The target is a collagen-like protein from Microbacterium, possibly a single domain of it.

Target sequence: MEELRDQNGHVVGWIEDDRLRSLDGNVVGWLVLDDLVYSLRGQHVGWYEDGQFWDLNGRVVVFTQGATGGPAKPGLSGVPGTPGLSGVPGRPGLSGVHGKPGYSGSWSSQDWESYLSARS

Starting minibinder sequence: SFEELAARSPAFKGMMSIYRYELAKLERKLAAATGEDERDALRRKIRSLAPDMMREFLEVNPEFAELKRRNQ

All structures and binding effects described here are computed, and would need confirming by experiment.

## Trial 1: M15→E

The binder substitution M15→E leaves predicted binding unchanged. In helix 2, methionine only grazes target L94, and glutamate does the same, so the new charge probably sits too far out to matter. The starting design remains the incumbent.

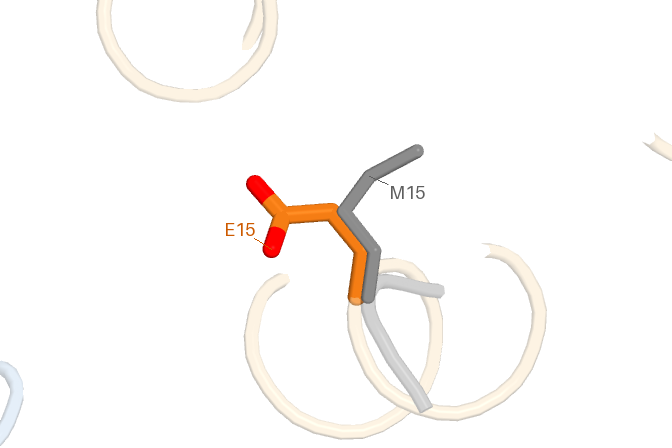
M15→E, with the old side chain gray and the new one orange; target residues, blue in the close-ups, are too distant to appear. Dashes in these pictures mark polar contacts in a single prediction; the discussion ignores those that don't recur across predictions.

## Trial 2: G14→A, K45→R, E63→D

With G14→A, K45→R and E63→D together, predicted binding is stronger, and all three enter the incumbent. In helix 2, G14 only brushes target L94, S95 and G96, whereas alanine rests against S95. R45 in helix 3 comes just within reach of target L33, and position 63 in helix 4 stays off the interface.

Binder K25 gains a hydrogen bond to the target's L33 backbone and packing against D35, while binder S17 and I18 lose their packing with target G96 and L36, respectively. This trial alone cannot assign the credit.

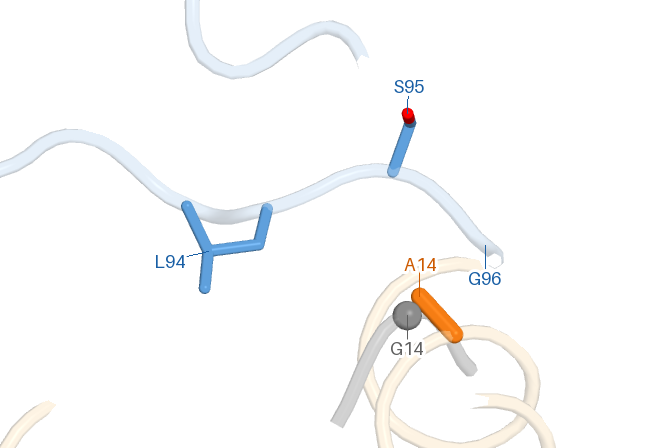
G14→A beside target L94, S95 and G96.

## Trial 3: I18→V

I18→V brings a predicted loss and is dropped. This helix 2 isoleucine lies against target L94 and V97, but valine retains only V97. Being a carbon smaller, it probably cannot span the hydrophobic patch.

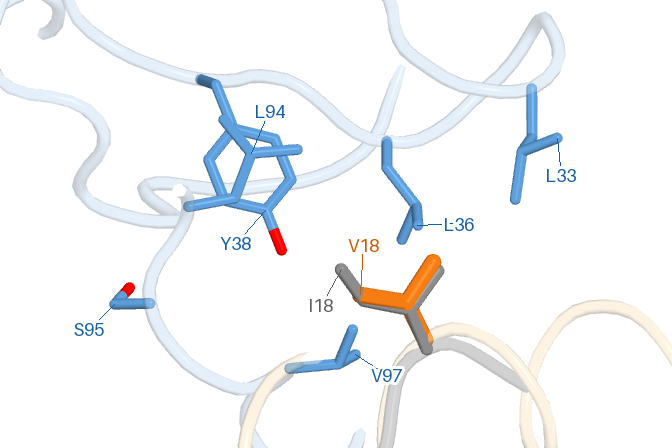
I18→V among target L33, L36, Y38, L94, S95 and V97.

## Trial 4: K13→R

The modelled interface is about as good with K13→R, so the incumbent keeps lysine. Although next to A14 in helix 2, this position engages the target with neither basic side chain.

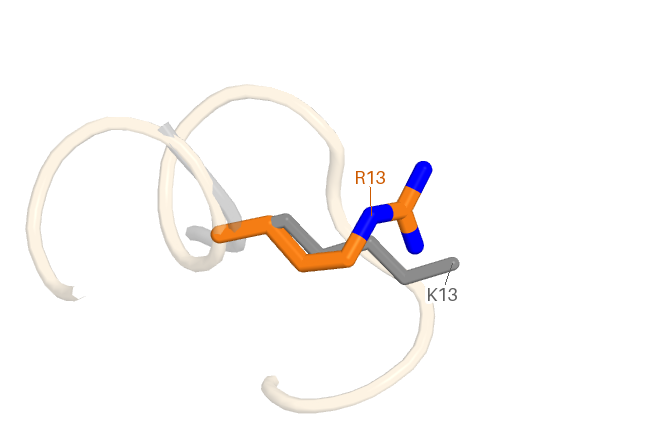
K13→R, with no target residue near enough to show.

## Trial 5: E22→G

E22→G is computed to be favorable and joins the incumbent. The helix 2 glutamate leans on target L33, but also puts a negative charge near target D35. Glycine gives up most of the L33 contact and removes that charge. Relief from repulsion plausibly outweighs the lost packing.

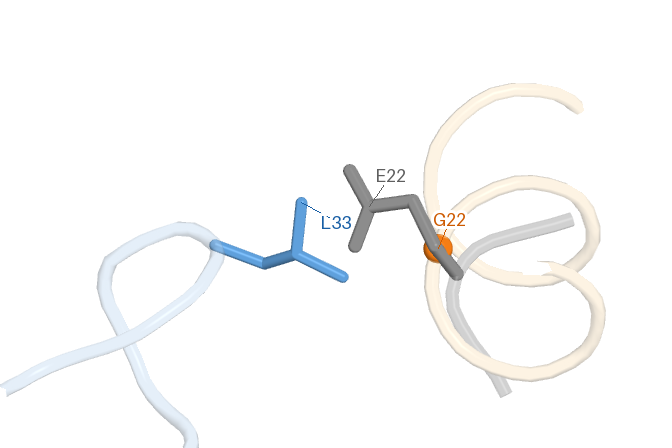
E22→G next to target L33.

## Trial 6: E59→R

E59→R yields a predicted gain and is carried forward. Glutamate at this helix 3 position has no lasting contact with the target, whereas the long arginine donates a hydrogen bond to the backbone of target R91. Binder V60 also settles against target P92, suggesting a firmer hold on this loop.

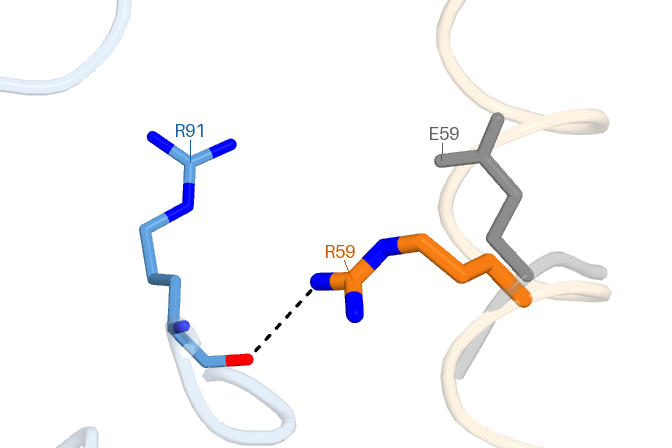
E59→R with target R91.

## Trial 7: A50→E

Predicted binding holds level after A50→E, which is not kept. Neither alanine nor glutamate engages the target from this part of helix 3, which likely explains why the added charge is tolerated.

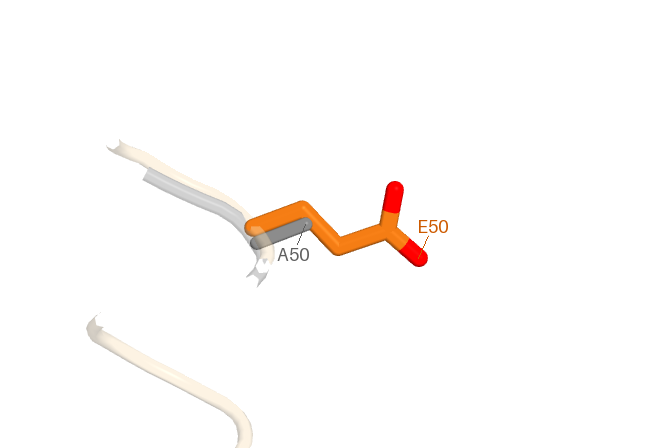
A50→E, with no target residue in range.

## Trial 8: M15→F, A33→S, R47→E

Combining M15→F, A33→S and R47→E makes no appreciable predicted difference, and the incumbent stands. The binder positions lie in helix 2, a loop and helix 3, respectively, and none holds a contact with the target before or after. The salt bridge from binder E56 to target R91 disappears, so it may be dispensable on its own.

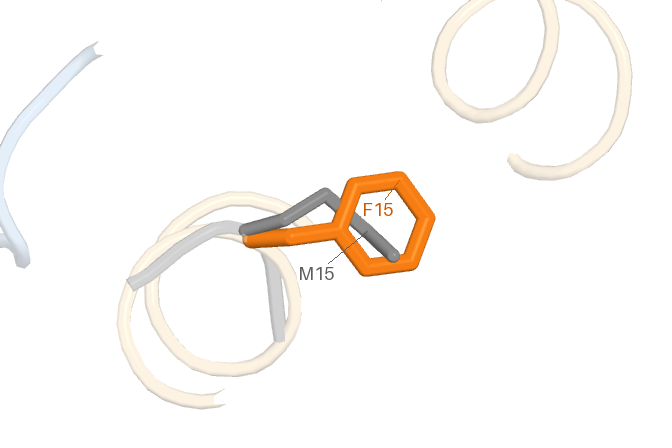
M15→F, with no target residue close by.

## Trial 9: A14→L

The modelled interface deteriorates sharply with A14→L, and alanine stays. A14 fits against target S95, but the leucine variant cannot be placed reliably on the target, leaving no new contacts to interpret. A reasonable inference is that the space beside this loop takes a methyl group but not a bulky branch.

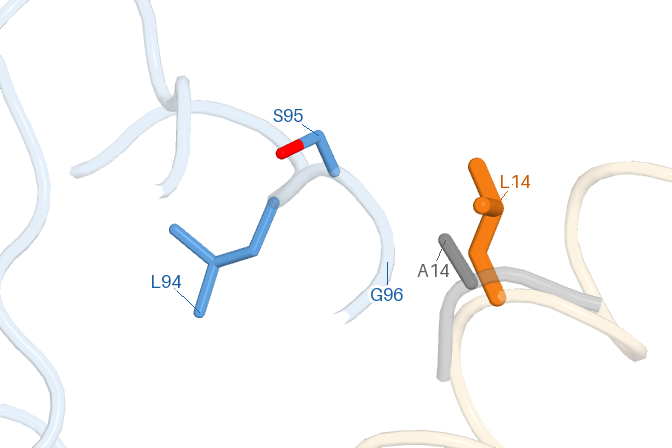
A14→L beside target L94, S95 and G96.

## Trial 10: D37→A

D37→A is neutral for predicted binding and is not adopted. Position 37, in helix 3, is off the interface with either residue. Binder V60 picks up a contact with target G93, without evident benefit.

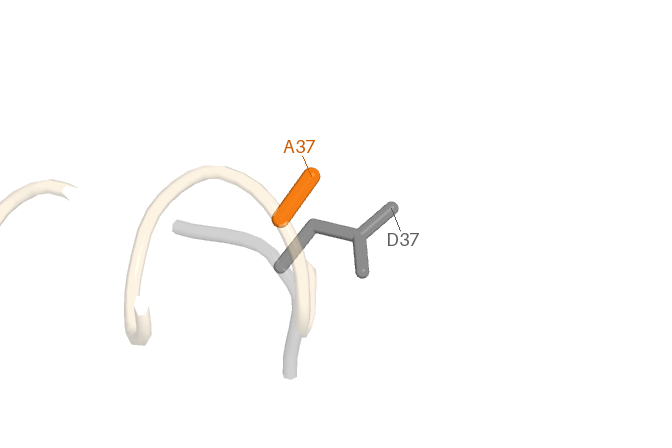
D37→A, with no target residue near enough to draw.

## Trial 11: G22→D

Predicted binding is much weaker with G22→D, so glycine is retained. Aspartate makes fuller contact with target L33, yet distant links give way: the salt bridge that binder R45 forms with target D34 in the incumbent, the E56 salt bridge to target R91, and the R59 hydrogen bond to the R91 backbone.

Both acids seen at position 22 fare worse than glycine. A carboxylate probably suits neither the hydrophobic L33 nor the neighboring D34 and D35, and may shift the binder.

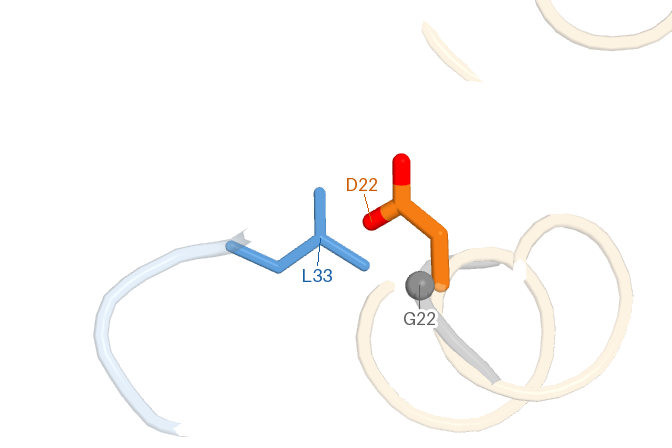
G22→D next to target L33.

## Trial 12: I18→L

With I18→L, the modelled interface neither improves nor deteriorates, and isoleucine stays. Leucine preserves the contacts with target L94 and V97 and trades L33 for Y38, while binder M53 takes up packing against L33. Set beside the valine result, this suggests that hydrophobic bulk matters more here than the exact branching.

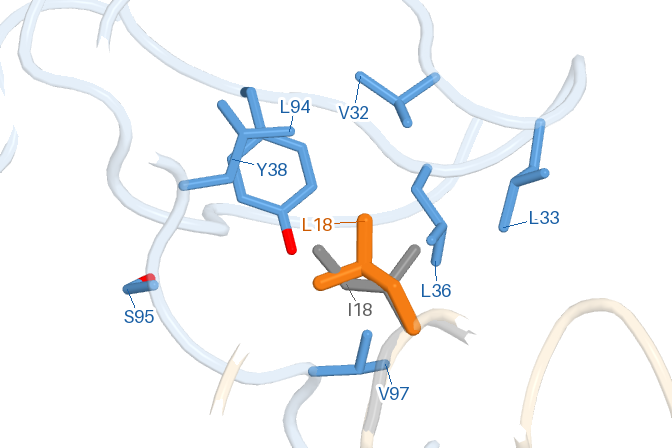
I18→L among target V32, L33, L36, Y38, L94, S95 and V97.

## Trial 13: R45→L

R45→L produces no clear predicted gain or loss, and the incumbent is unchanged. Arginine pairs with target D34, while leucine makes no lasting contact. The salt bridge seems to add little, perhaps because exposed charges are already well solvated by water.

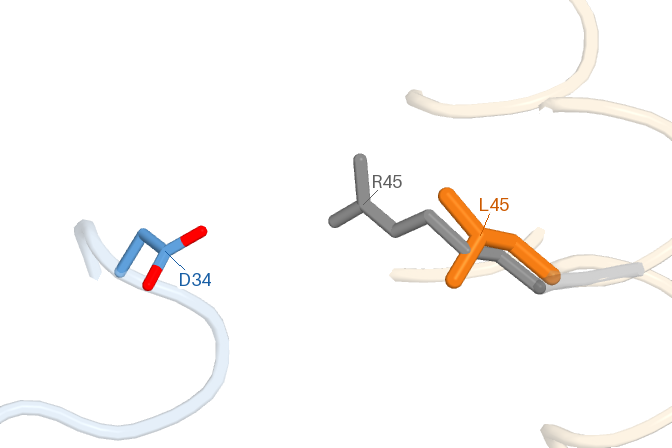
R45→L with target D34.

## Trial 14: R45→K

Restoring the starting residue through R45→K is also computed to be neutral, and arginine remains. Lysine keeps the positive charge but does not sustain the salt bridge to target D34. Position 45 is therefore an unlikely source of the predicted gain in trial 2.

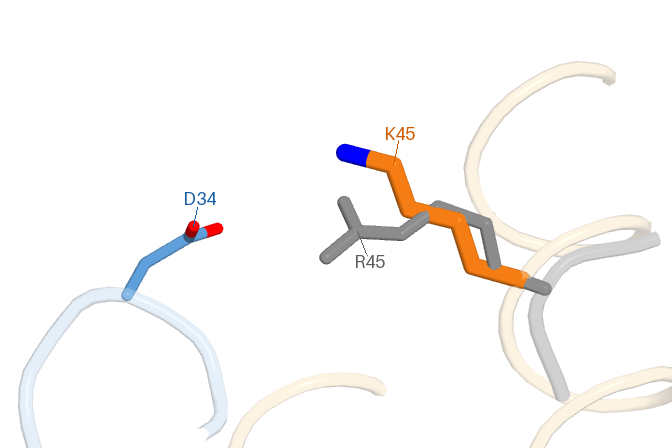
R45→K with target D34.

## Trial 15: Y21→N

Y21→N causes a large predicted loss and is discarded. From helix 2, the tyrosine hydrogen-bonds to target D35 and nestles against D35, L36, W47 and V97. Asparagine loses the hydrogen bond and W47, and only skims the others. A short amide apparently cannot replace a broad ring that covers hydrophobic surface while carrying a hydroxyl out to the acid.

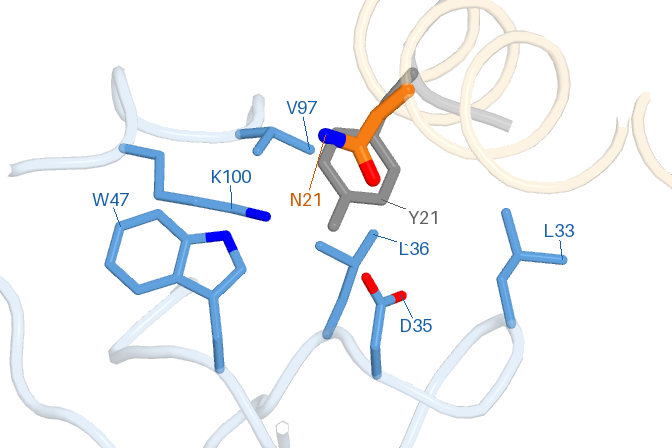
Y21→N among target L33, D35, L36, W47, V97 and K100.

## Trial 16: L49→E, R59→E, V60→I

The helix 3 substitutions L49→E, R59→E and V60→I are together computed to be strongly unfavorable, and none is kept. Position 49 loses its light contact with target L33, position 59 its hydrogen bond to the target's R91 backbone, and position 60 its packing against target P92. The salt bridge from binder R45 to target D34 also goes.

R59→E undoes the change of trial 6 and probably contributes, but the share of each substitution is unresolved.

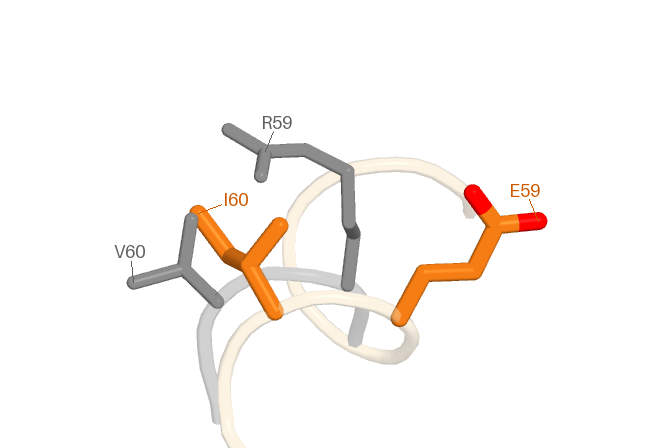
V60→I and R59→E, with the old binder overlaid on the new pose and no target residue close enough to show.

## Trial 17: R59→I

Predicted binding is weaker after R59→I, so the incumbent keeps arginine. Isoleucine's side chain cannot donate the hydrogen bond to the target's R91 backbone. Binder E56 also loses its salt bridge to R91, and V60 comes away from target P92. Since neither glutamate nor isoleucine engages this loop, a long donor at 59 appears to help secure it.

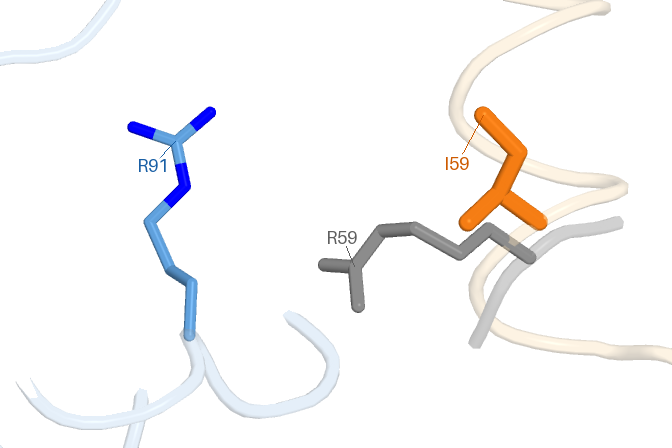
R59→I with target R91.

## Trial 18: A14→G

A14→G gives a predicted loss, and alanine is retained. Firm contact with target S95 reverts to a light brush along L94, S95 and G96. Binder S17 and I18 regain target G96 and L36, respectively, but R45, R59 and V60 lose their links to target D34, R91 and P92.

This isolated reversal points to G14→A as a contributor in trial 2. The methyl group may set how the binder sits, and alanine also favors a helix more than glycine does.

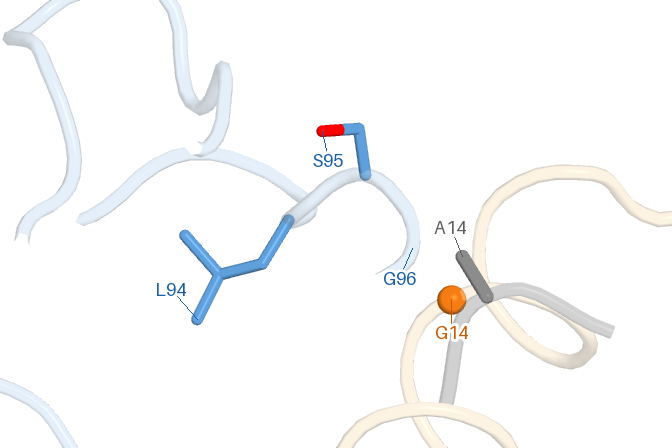
A14→G beside target L94, S95 and G96.

## Final design

The best design is the incumbent from trial 6, carrying G14→A, E22→G, K45→R, E59→R and E63→D. Its predicted binding is much stronger than the starting design's, and its interface is modelled with confidence.

Final sequence: SFEELAARSPAFKAMMSIYRYGLAKLERKLAAATGEDERDALRRRIRSLAPDMMREFLRVNPDFAELKRRNQ

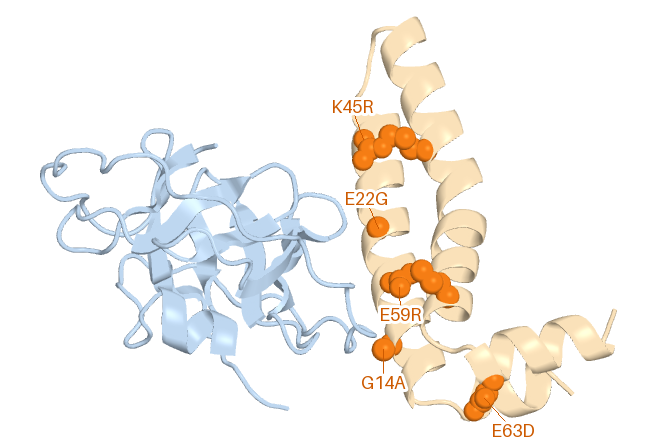
The final complex, with the target pale blue, the binder pale orange and side chains that differ from the start as orange spheres.

## What the target wants

The predictions favor an interface centered on the binder's helix 2. Position 21 suits tyrosine, which covers target L36, W47 and V97 and hydrogen-bonds to D35. Position 18 needs a hydrophobe the size of isoleucine or leucine to reach target L94 and V97. At 14, alanine fits against target S95 better than either glycine or leucine, and at 22, glycine is preferred to an acid. Binder S17 bonds to the target's V97 backbone and K25 to D35 and the L33 backbone, though neither is varied.

On helix 3, the predictions favor arginine at 59 for the target's R91 backbone, accompanied by V60 against P92. The salt bridges from binder R45 and E56 each appear less important, and binder positions 13, 15, 33, 37, 47 and 50 tolerate the substitutions tried.

The changes computed to be unfavorable, and so best avoided, are shrinking Y21 or I18, adding bulk or removing the methyl at 14, placing an acid at 22, and taking away the long hydrogen-bond donor at 59.